Side-chain replacements in a nanobody against a Parabacteroides DUF4919 protein

A surface that mixes hydrophobic side chains with charged and amide groups poses a double problem: a binder must cover the nonpolar patches without stranding polar groups away from water or a hydrogen-bond partner. The site examined here, on a DUF4919 domain-containing protein from Parabacteroides, was of this kind, and the binder was a 121-residue nanobody. All structures and effects on binding were computed rather than measured.

Target sequence: MARILTGVILFFITNTFTAFAQNEFMQIDYAEMERFVKDERIEYDLLLTRFEQGDPTLSKEEVAQIYYGFPFTNEYNSFALYMNIDKAYSKNDFATALPLIKQELKKNPLSLSLLIKAMTCSIALKDPDLQSYLENTSLRYQQIIQAILATGNGASTETAYKVICVSDEYEIIFKPLQAKSIQQQAILENKYDVFNVKLPTGKTKIFFDISISFRHLQQLQ

Starting nanobody: QVQLVESGGGLVQAGGSLRLSCAASGYTLNIHAMGWFRQAPGKEREGVAAMFIRYNIALYADSVKGRFTISRDKGKNTVYLQMDSLKPEDTATYYCAAVRYDSDGDLVVHWGQGTQVTVSS

Predicted complex (target, then binder):
Amino acid sequence: MARILTGVILFFITNTFTAFAQNEFMQIDYAEMERFVKDERIEYDLLLTRFEQGDPTLSKEEVAQIYYGFPFTNEYNSFALYMNIDKAYSKNDFATALPLIKQELKKNPLSLSLLIKAMTCSIALKDPDLQSYLENTSLRYQQIIQAILATGNGASTETAYKVICVSDEYEIIFKPLQAKSIQQQAILENKYDVFNVKLPTGKTKIFFDISISFRHLQQLQ
Amino acid sequence: QVQLVESGGGLVQAGGSLRLSCAASGYTLNIHAMGWFRQAPGKEREGVAAMFIRYNIALYADSVKGRFTISRDKGKNTVYLQMDSLKPEDTATYYCAAVRYDSDGDLVVHWGQGTQVTVSS
């Protein structure tokens, strides 16, 4: 059930993507993001509130401020485990899982894995009262995916996709990139996570810049 | 698909030490973290220590910081928990856990069978 519903969600995601006309990538300056969150916290919180409400008028740059600024908030957790959610979700107990997911999304509104699970639960429950929530979570998921994809093409360290947590790497690899399998994986320079993957187009390497999540884990030691 | 083999539990007097080990076998590609949880009778299972394998970063619950040390064998999927200055409140069943991502990108947690640690007064 969950795998079939995940496949339906992936179909919608892949049919809404547009190819970039040229290789211009959005630059992410984490020092600037830190200054924004710390010096203009009210403005950051207003952006985040618009995102949580499912505001389709957020620009790609505004979504990037929300996503790449989040590591500088106290709510950020780069390695969260959701054991109660995972227990219910793995048994297809979506009626139990969805309230737990909603509660965690208040703490981590930018989690791609929680957003896609919320969508899956909302579809599986077939409750008309969830239609607005499904539309909200679908928009937020797509906005984050598009922001990440705008930062690179994953082909090298210089054009690596930039992510704020490990789970988002797997979302990019398996959802928009449609990888069939991961062959190998390695950390390079304590900054890049490099995946050897099998894509529909053949075997390749995908590079992620994970410097912000690595720094966060080091700070927690 | 992943099997965890734990060892090292037992009975020890307060102030003593034990060393737990956990070896992962089977499909071990993409193991992101390995660690230890514990559960005393009538209590909820709680995290004790975790090793983020690819980052080589160790994190600890506040109740065990300075007393417990998690480590790993380089080149093997084996982690160790050195437990020093043991207290009666450390008495619990200790479970190894391994966290990985499957081919759909979903997080999967694998559990060991558990090993008993008993600390007598």

Residues were numbered sequentially along each chain, not by an antibody scheme. In the starting model, the binder's CDR2 loop lay against a largely hydrophobic target patch including Ile187, Phe214 and Leu217. CDR1 met target Val166, CDR3 reached target Leu81, Tyr170 and Lys175, and the framework covered target Met83. Each candidate was made from, and compared with, the best design so far, termed the parent sequence.

Swapping in L29Q was predicted to leave the nanobody about as good a binder. In CDR1, Leu29 had only grazed target Ile182, Gln183 and Gln184, whereas glutamine hydrogen-bonded to the backbone of Ile182 and Gln183. These bonds may only have repaid the cost of desolvating the amide, and the replacement was not kept.

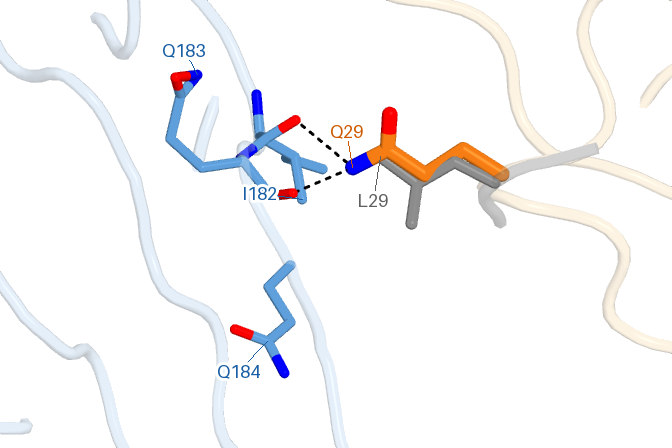
L29Q beside target Ile182, Gln183 and Gln184, with the old side chain gray, the new one orange and target residues blue. Here and below, any dashes link polar atoms that lie close in one sampled model; the text follows the consensus of the predictions, so the two can differ.

Owing to L59K, the modelled complex weakened. Leu59 in CDR2 had rested against target Leu220 and Gln221, while lysine kept only a glancing contact with Leu220. A flexible, charged side chain probably covered this nonpolar spot poorly, and leucine was retained.

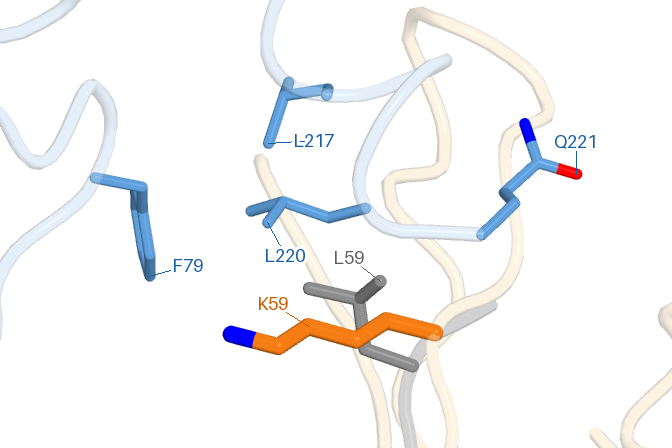
L59K with target Phe79, Leu217, Leu220 and Gln221.

In this binder, G105S boosted predicted binding. Gly105 in CDR3 had scarcely reached target Tyr170 and Phe174, but serine nestled against Tyr170 and Glu171 and hydrogen-bonded to Lys175. Its small hydroxyl side chain appeared to suit this polar helix face. Elsewhere, binder Asn30 and Arg54 gained hydrogen bonds to target Gln185. This candidate became the parent sequence.

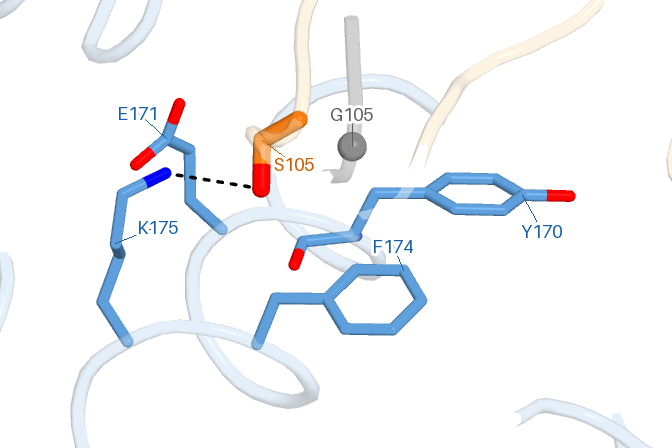
G105S with target Tyr170, Glu171, Phe174 and Lys175.

The combination of L59I, Y101H and D106T was computed to be unfavorable for binding. Binder Ile59 exchanged target Gln221 for Phe79. In CDR3, His101 kept target Val166 and Tyr170 but lost Ser167, and Thr106 leaned on target Lys117, which aspartate had only brushed. CDR1 also lost contacts with target Gln183 and Gln185. No single replacement could be blamed, and none was carried forward.

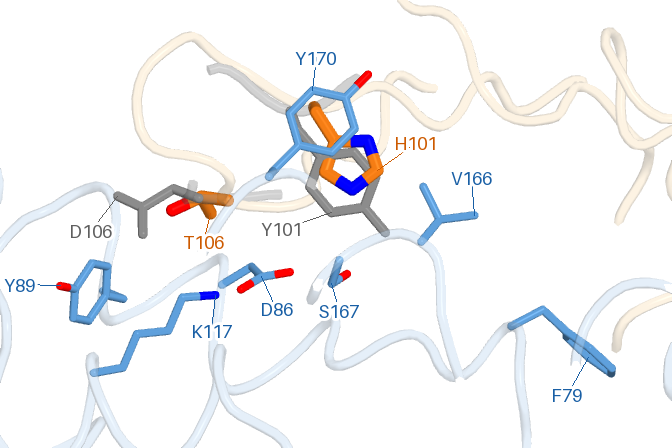
Y101H and D106T with target Tyr89, Lys117, Val166, Ser167 and Tyr170.

In silico, Y55D, L59I and L107F together lowered affinity sharply. No reliable bound arrangement emerged, so the new contacts could not be assessed. In the parent sequence, which was kept, CDR2 Tyr55 lay among target Val166, Ile187, Ile210, Phe214 and Leu217 and hydrogen-bonded to Asp193. A carboxylate in that hydrophobic pocket, beside another acid, was a plausible cause, although the other replacements could have contributed.

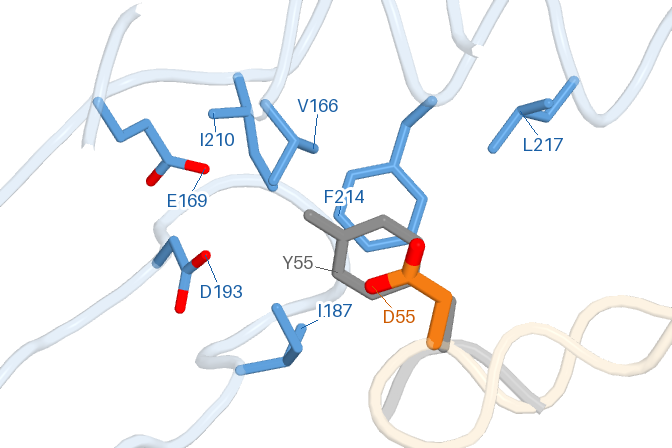
Y55D with target Val166, Ile187, Asp193, Ile210, Phe214 and Leu217.

The next candidate carried R54S, Y55F and A58M in CDR2, and the predicted outcome for binding was a steep decline. Again the binder could not be placed with confidence. Serine could not reproduce the salt bridge from binder Arg54 to target Asp193, and phenylalanine lacked the hydroxyl with which Tyr55 presumably bonded to the same acid. Binder Ala58 had only skimmed target Gln221. The effects were inseparable, and the candidate was dropped.

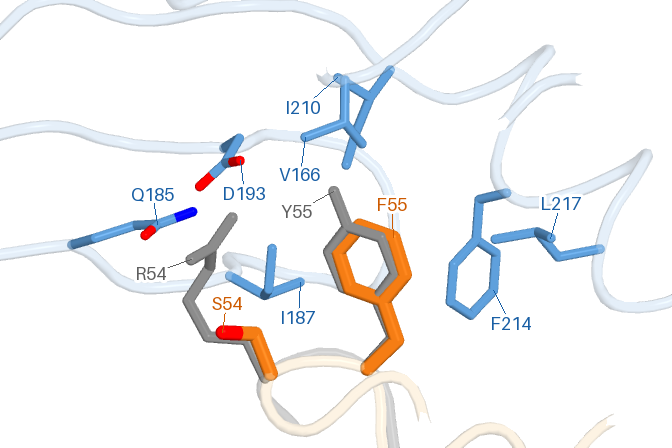
Y55F and R54S with target Gln185, Ile187, Asp193 and Phe214.

Introducing V99F was expected to give an equally good binder. Val99 in CDR3 had contacted target Leu81, and the larger ring also reached Phe79. Binder Asp106 gained a salt bridge with target Lys117, but framework Phe37 lost target Met83 and binder Asn30 lost its bond to target Gln185. Gains and losses may have cancelled, and the parent sequence stood.

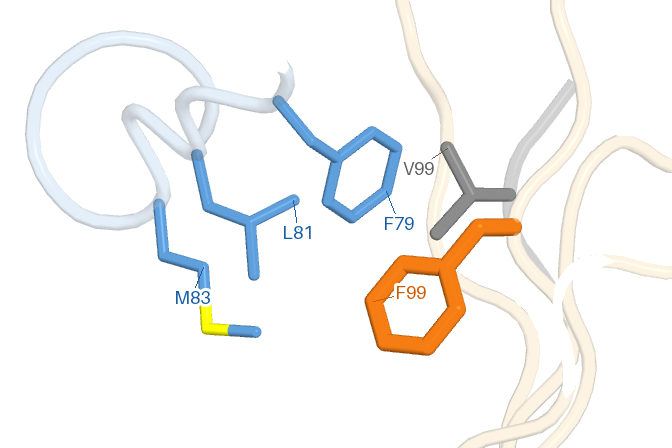
V99F with target Phe79, Leu81 and Met83.

With H32F, the predicted complex strengthened. His32 in CDR1 had contacted target Val166, whereas phenylalanine spanned both Val166 and Phe79, so a nonpolar ring seemed the better match for these hydrophobic neighbours. Binder Arg54 also gained a salt bridge with target Glu169 and a hydrogen bond to target Tyr170. H32F joined G105S in the parent sequence.

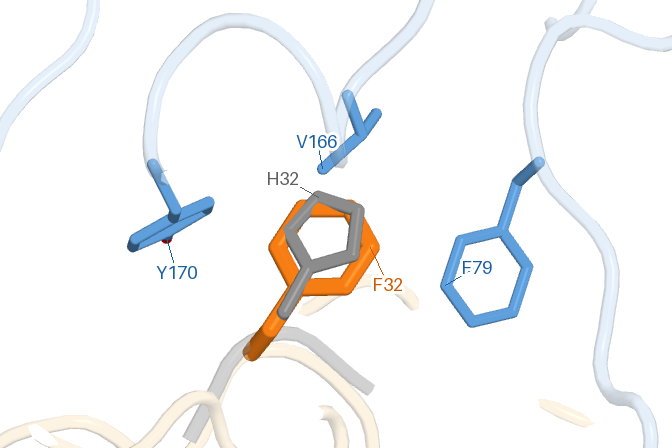
H32F with target Phe79, Val166 and Tyr170.

L29N did not appreciably alter modelled binding. Binder Leu29 by now rested on target Gln183, and the shorter asparagine made only faint contact with Ile182, Gln183 and Gln185. The leucine contact apparently contributed little, and the parent sequence was unchanged.

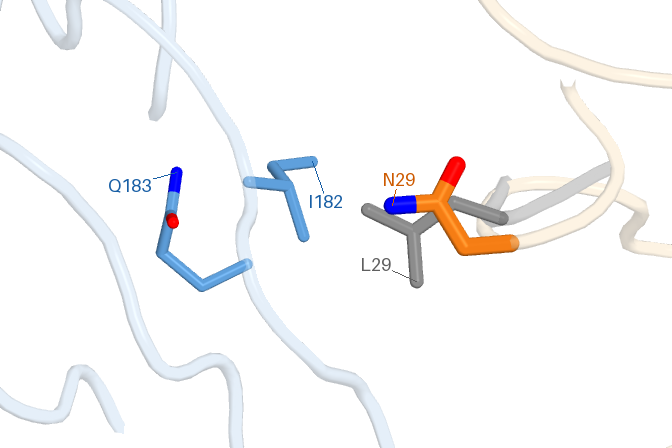
L29N with target Ile182 and Gln183.

N30G was predicted to be strongly unfavorable for binding. Direct contacts did not explain this, since Asn30 in CDR1 had only grazed target Ile182 and Gln185, and glycine likewise grazed Tyr170 and Gln185. However, binder Arg54 lost its salt bridge with target Glu169 and its packing against Ala186 and Asp193. Glycine may have loosened a loop that helped position the arginine. Asparagine was retained.

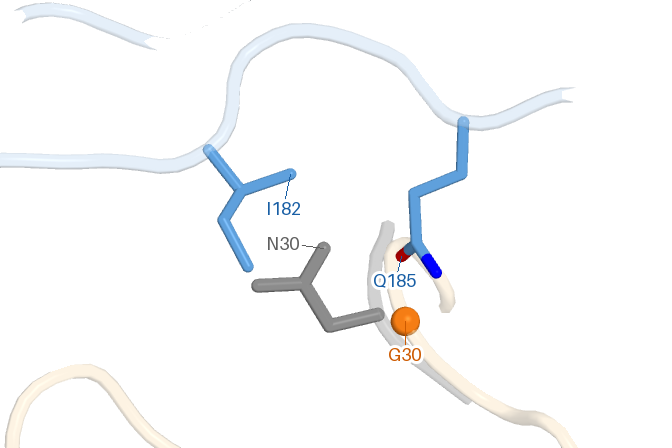
N30G with target Ile182 and Gln185.

Y55H lowered the computed affinity substantially. Histidine still met target Ile187, Phe214 and Leu217 but lost the tyrosine's packing and hydrogen bond with Asp193, probably because it was too short. The adjacent binder Arg54 also lost polar links to target Glu169, Tyr170 and Gln185. This suggested that Tyr55 supported a wider polar network, and it stayed in the parent sequence.

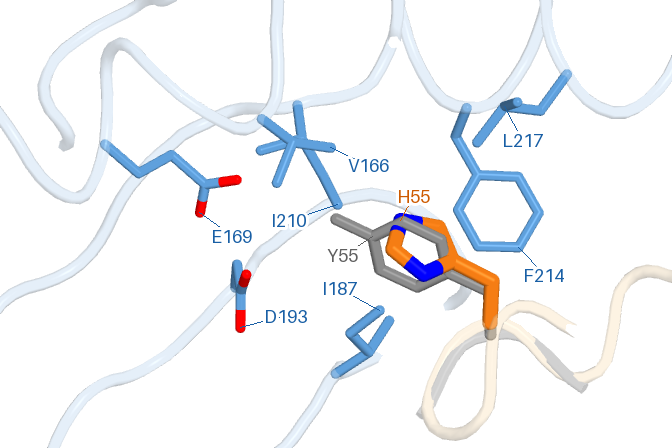
Y55H with target Glu169, Ile187, Asp193, Phe214 and Leu217.

When S105T was introduced, the expected outcome for binding was a decline. Binder Ser105 had fitted against target Tyr170 and Glu171, hydrogen-bonding to Glu171 and Lys175, whereas threonine made no persistent contact. Because the hydroxyl was preserved, the added methyl group may have crowded the site or altered the loop. Serine was kept.

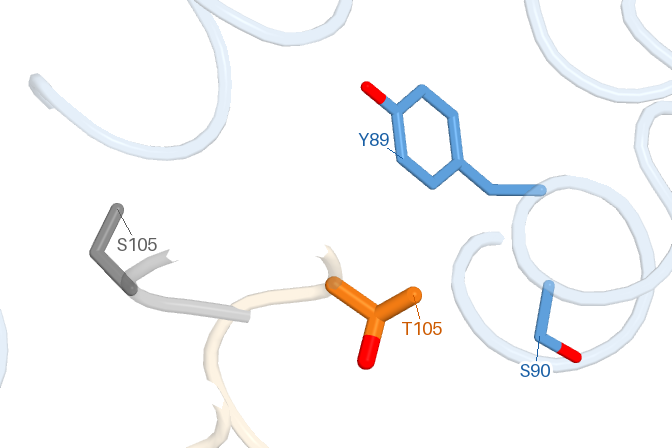
S105T, with the old binder laid onto the new pose, near target Tyr89 and Ser90.

Swapping in A33V, V99F and S103N was predicted to make the nanobody a stronger binder. In CDR1, Val33 reached target Phe79, where alanine had made no lasting contact. In CDR3, Phe99 engaged target Leu81 more fully than valine had, although binder Leu107 lost that contact. Asn103 kept serine's contact with target Phe174 and added a hydrogen bond to the backbone of target Lys180. V99F alone had been neutral in an earlier parent sequence, but credit could not be assigned here. All three were carried forward.

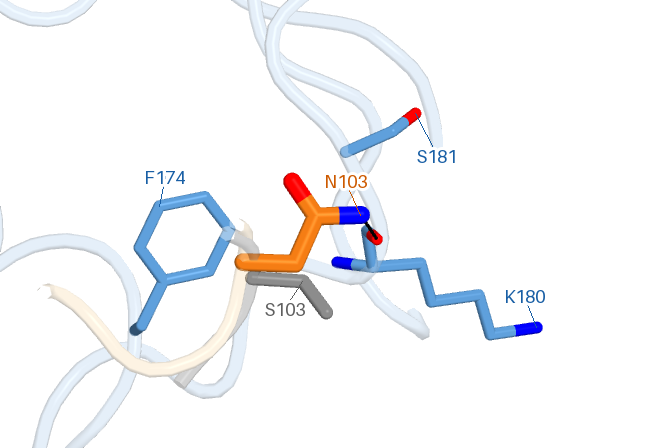
S103N with target Phe174, Lys180 and Ser181.

Owing to Y55V, Y101R and D106Y, the modelled complex weakened greatly. Binder Val55 retained only target Ile187 and Phe214 from the tyrosine's pocket and had no bond to Asp193. Binder Arg101 lost target Val166, and Tyr106 traded a salt bridge with target Lys117 for packing against Tyr89 and Lys117. The underfilled pocket was consistent with Y55H, though its effect was not isolated. The candidate was discarded.

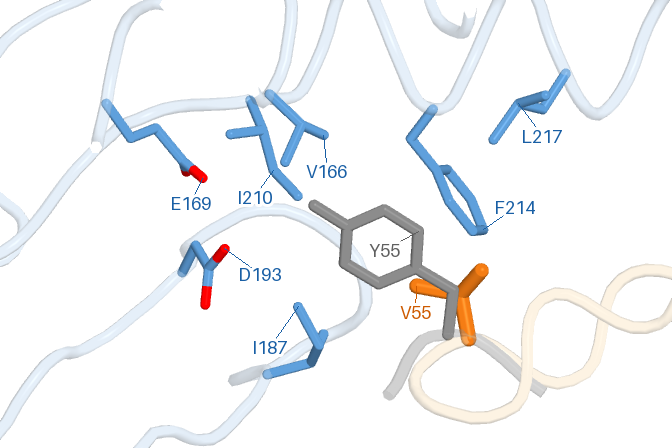
Y55V with target Val166, Ile187, Asp193, Ile210, Phe214 and Leu217.

In this binder, S105R markedly reduced predicted binding. Serine had hydrogen-bonded to target Lys175 and the Tyr170 backbone, while arginine found no stable partner. Binder Asn103 and Asp104 also lost their bonds to target Lys180 and Lys175, respectively. A long cation probably could not fit this close approach beside a lysine, and serine remained.

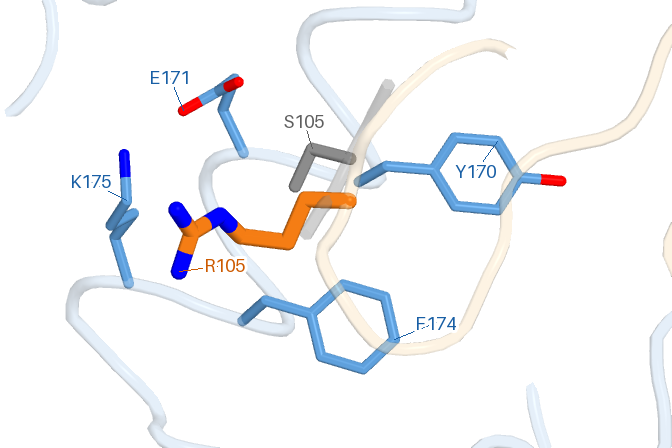
S105R with target Tyr170, Glu171, Phe174 and Lys175.

L29F was computed to be roughly neutral for binding. Binder Leu29 had contacted target Gln183 and bonded through its backbone to Gln185. Phenylalanine added target Ile182, but both this position and binder Arg54 lost their hydrogen bonds to Gln185. The position again appeared tolerant, and the replacement was not adopted.

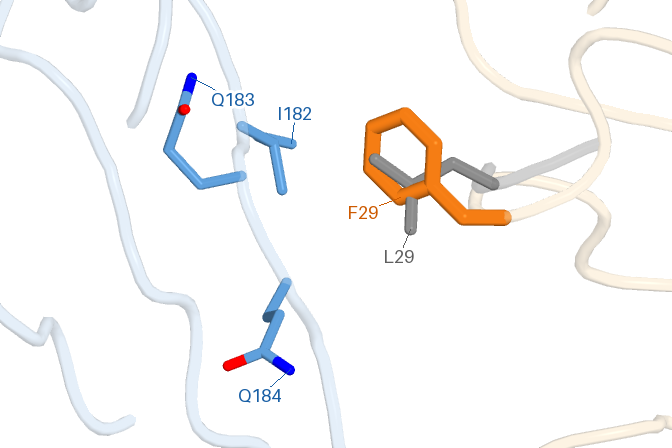
L29F with target Ile182, Gln183 and Gln184.

The best design overall carried H32F, A33V, V99F, S103N and G105S. It was predicted to bind far better than the starting nanobody, with a confidently modelled interface.

Final nanobody: QVQLVESGGGLVQAGGSLRLSCAASGYTLNIFVMGWFRQAPGKEREGVAAMFIRYNIALYADSVKGRFTISRDKGKNTVYLQMDSLKPEDTATYYCAAFRYDNDSDLVVHWGQGTQVTVSS

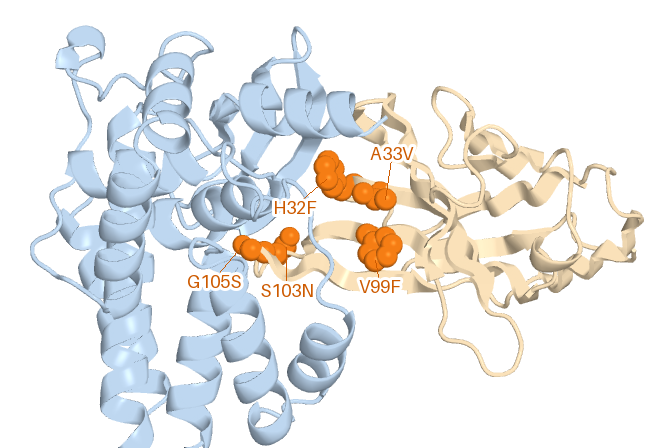
The final complex, with the target pale blue, the binder pale orange and side chains that differ from the start as orange spheres.

Taken together, the predictions favored a binder anchored by CDR2, with Tyr55 filling the hydrophobic pocket while bonding to target Asp193, and Arg54 pairing with target Glu169 and Asp193. They favored nonpolar binder side chains around this core: phenylalanine at 32, leucine at 59 and, on less direct evidence, Val33 and Phe99 over target Phe79 and Leu81. On the polar side, they favored a small serine at binder position 105, accompanied in the best design by Tyr101, Asn103 and Asp106. Binder position 29 accepted every side chain tried. The replacements to avoid, according to the models, were shorter residues at 55, glycine at 30, lysine at 59, and branched or bulky residues at 105.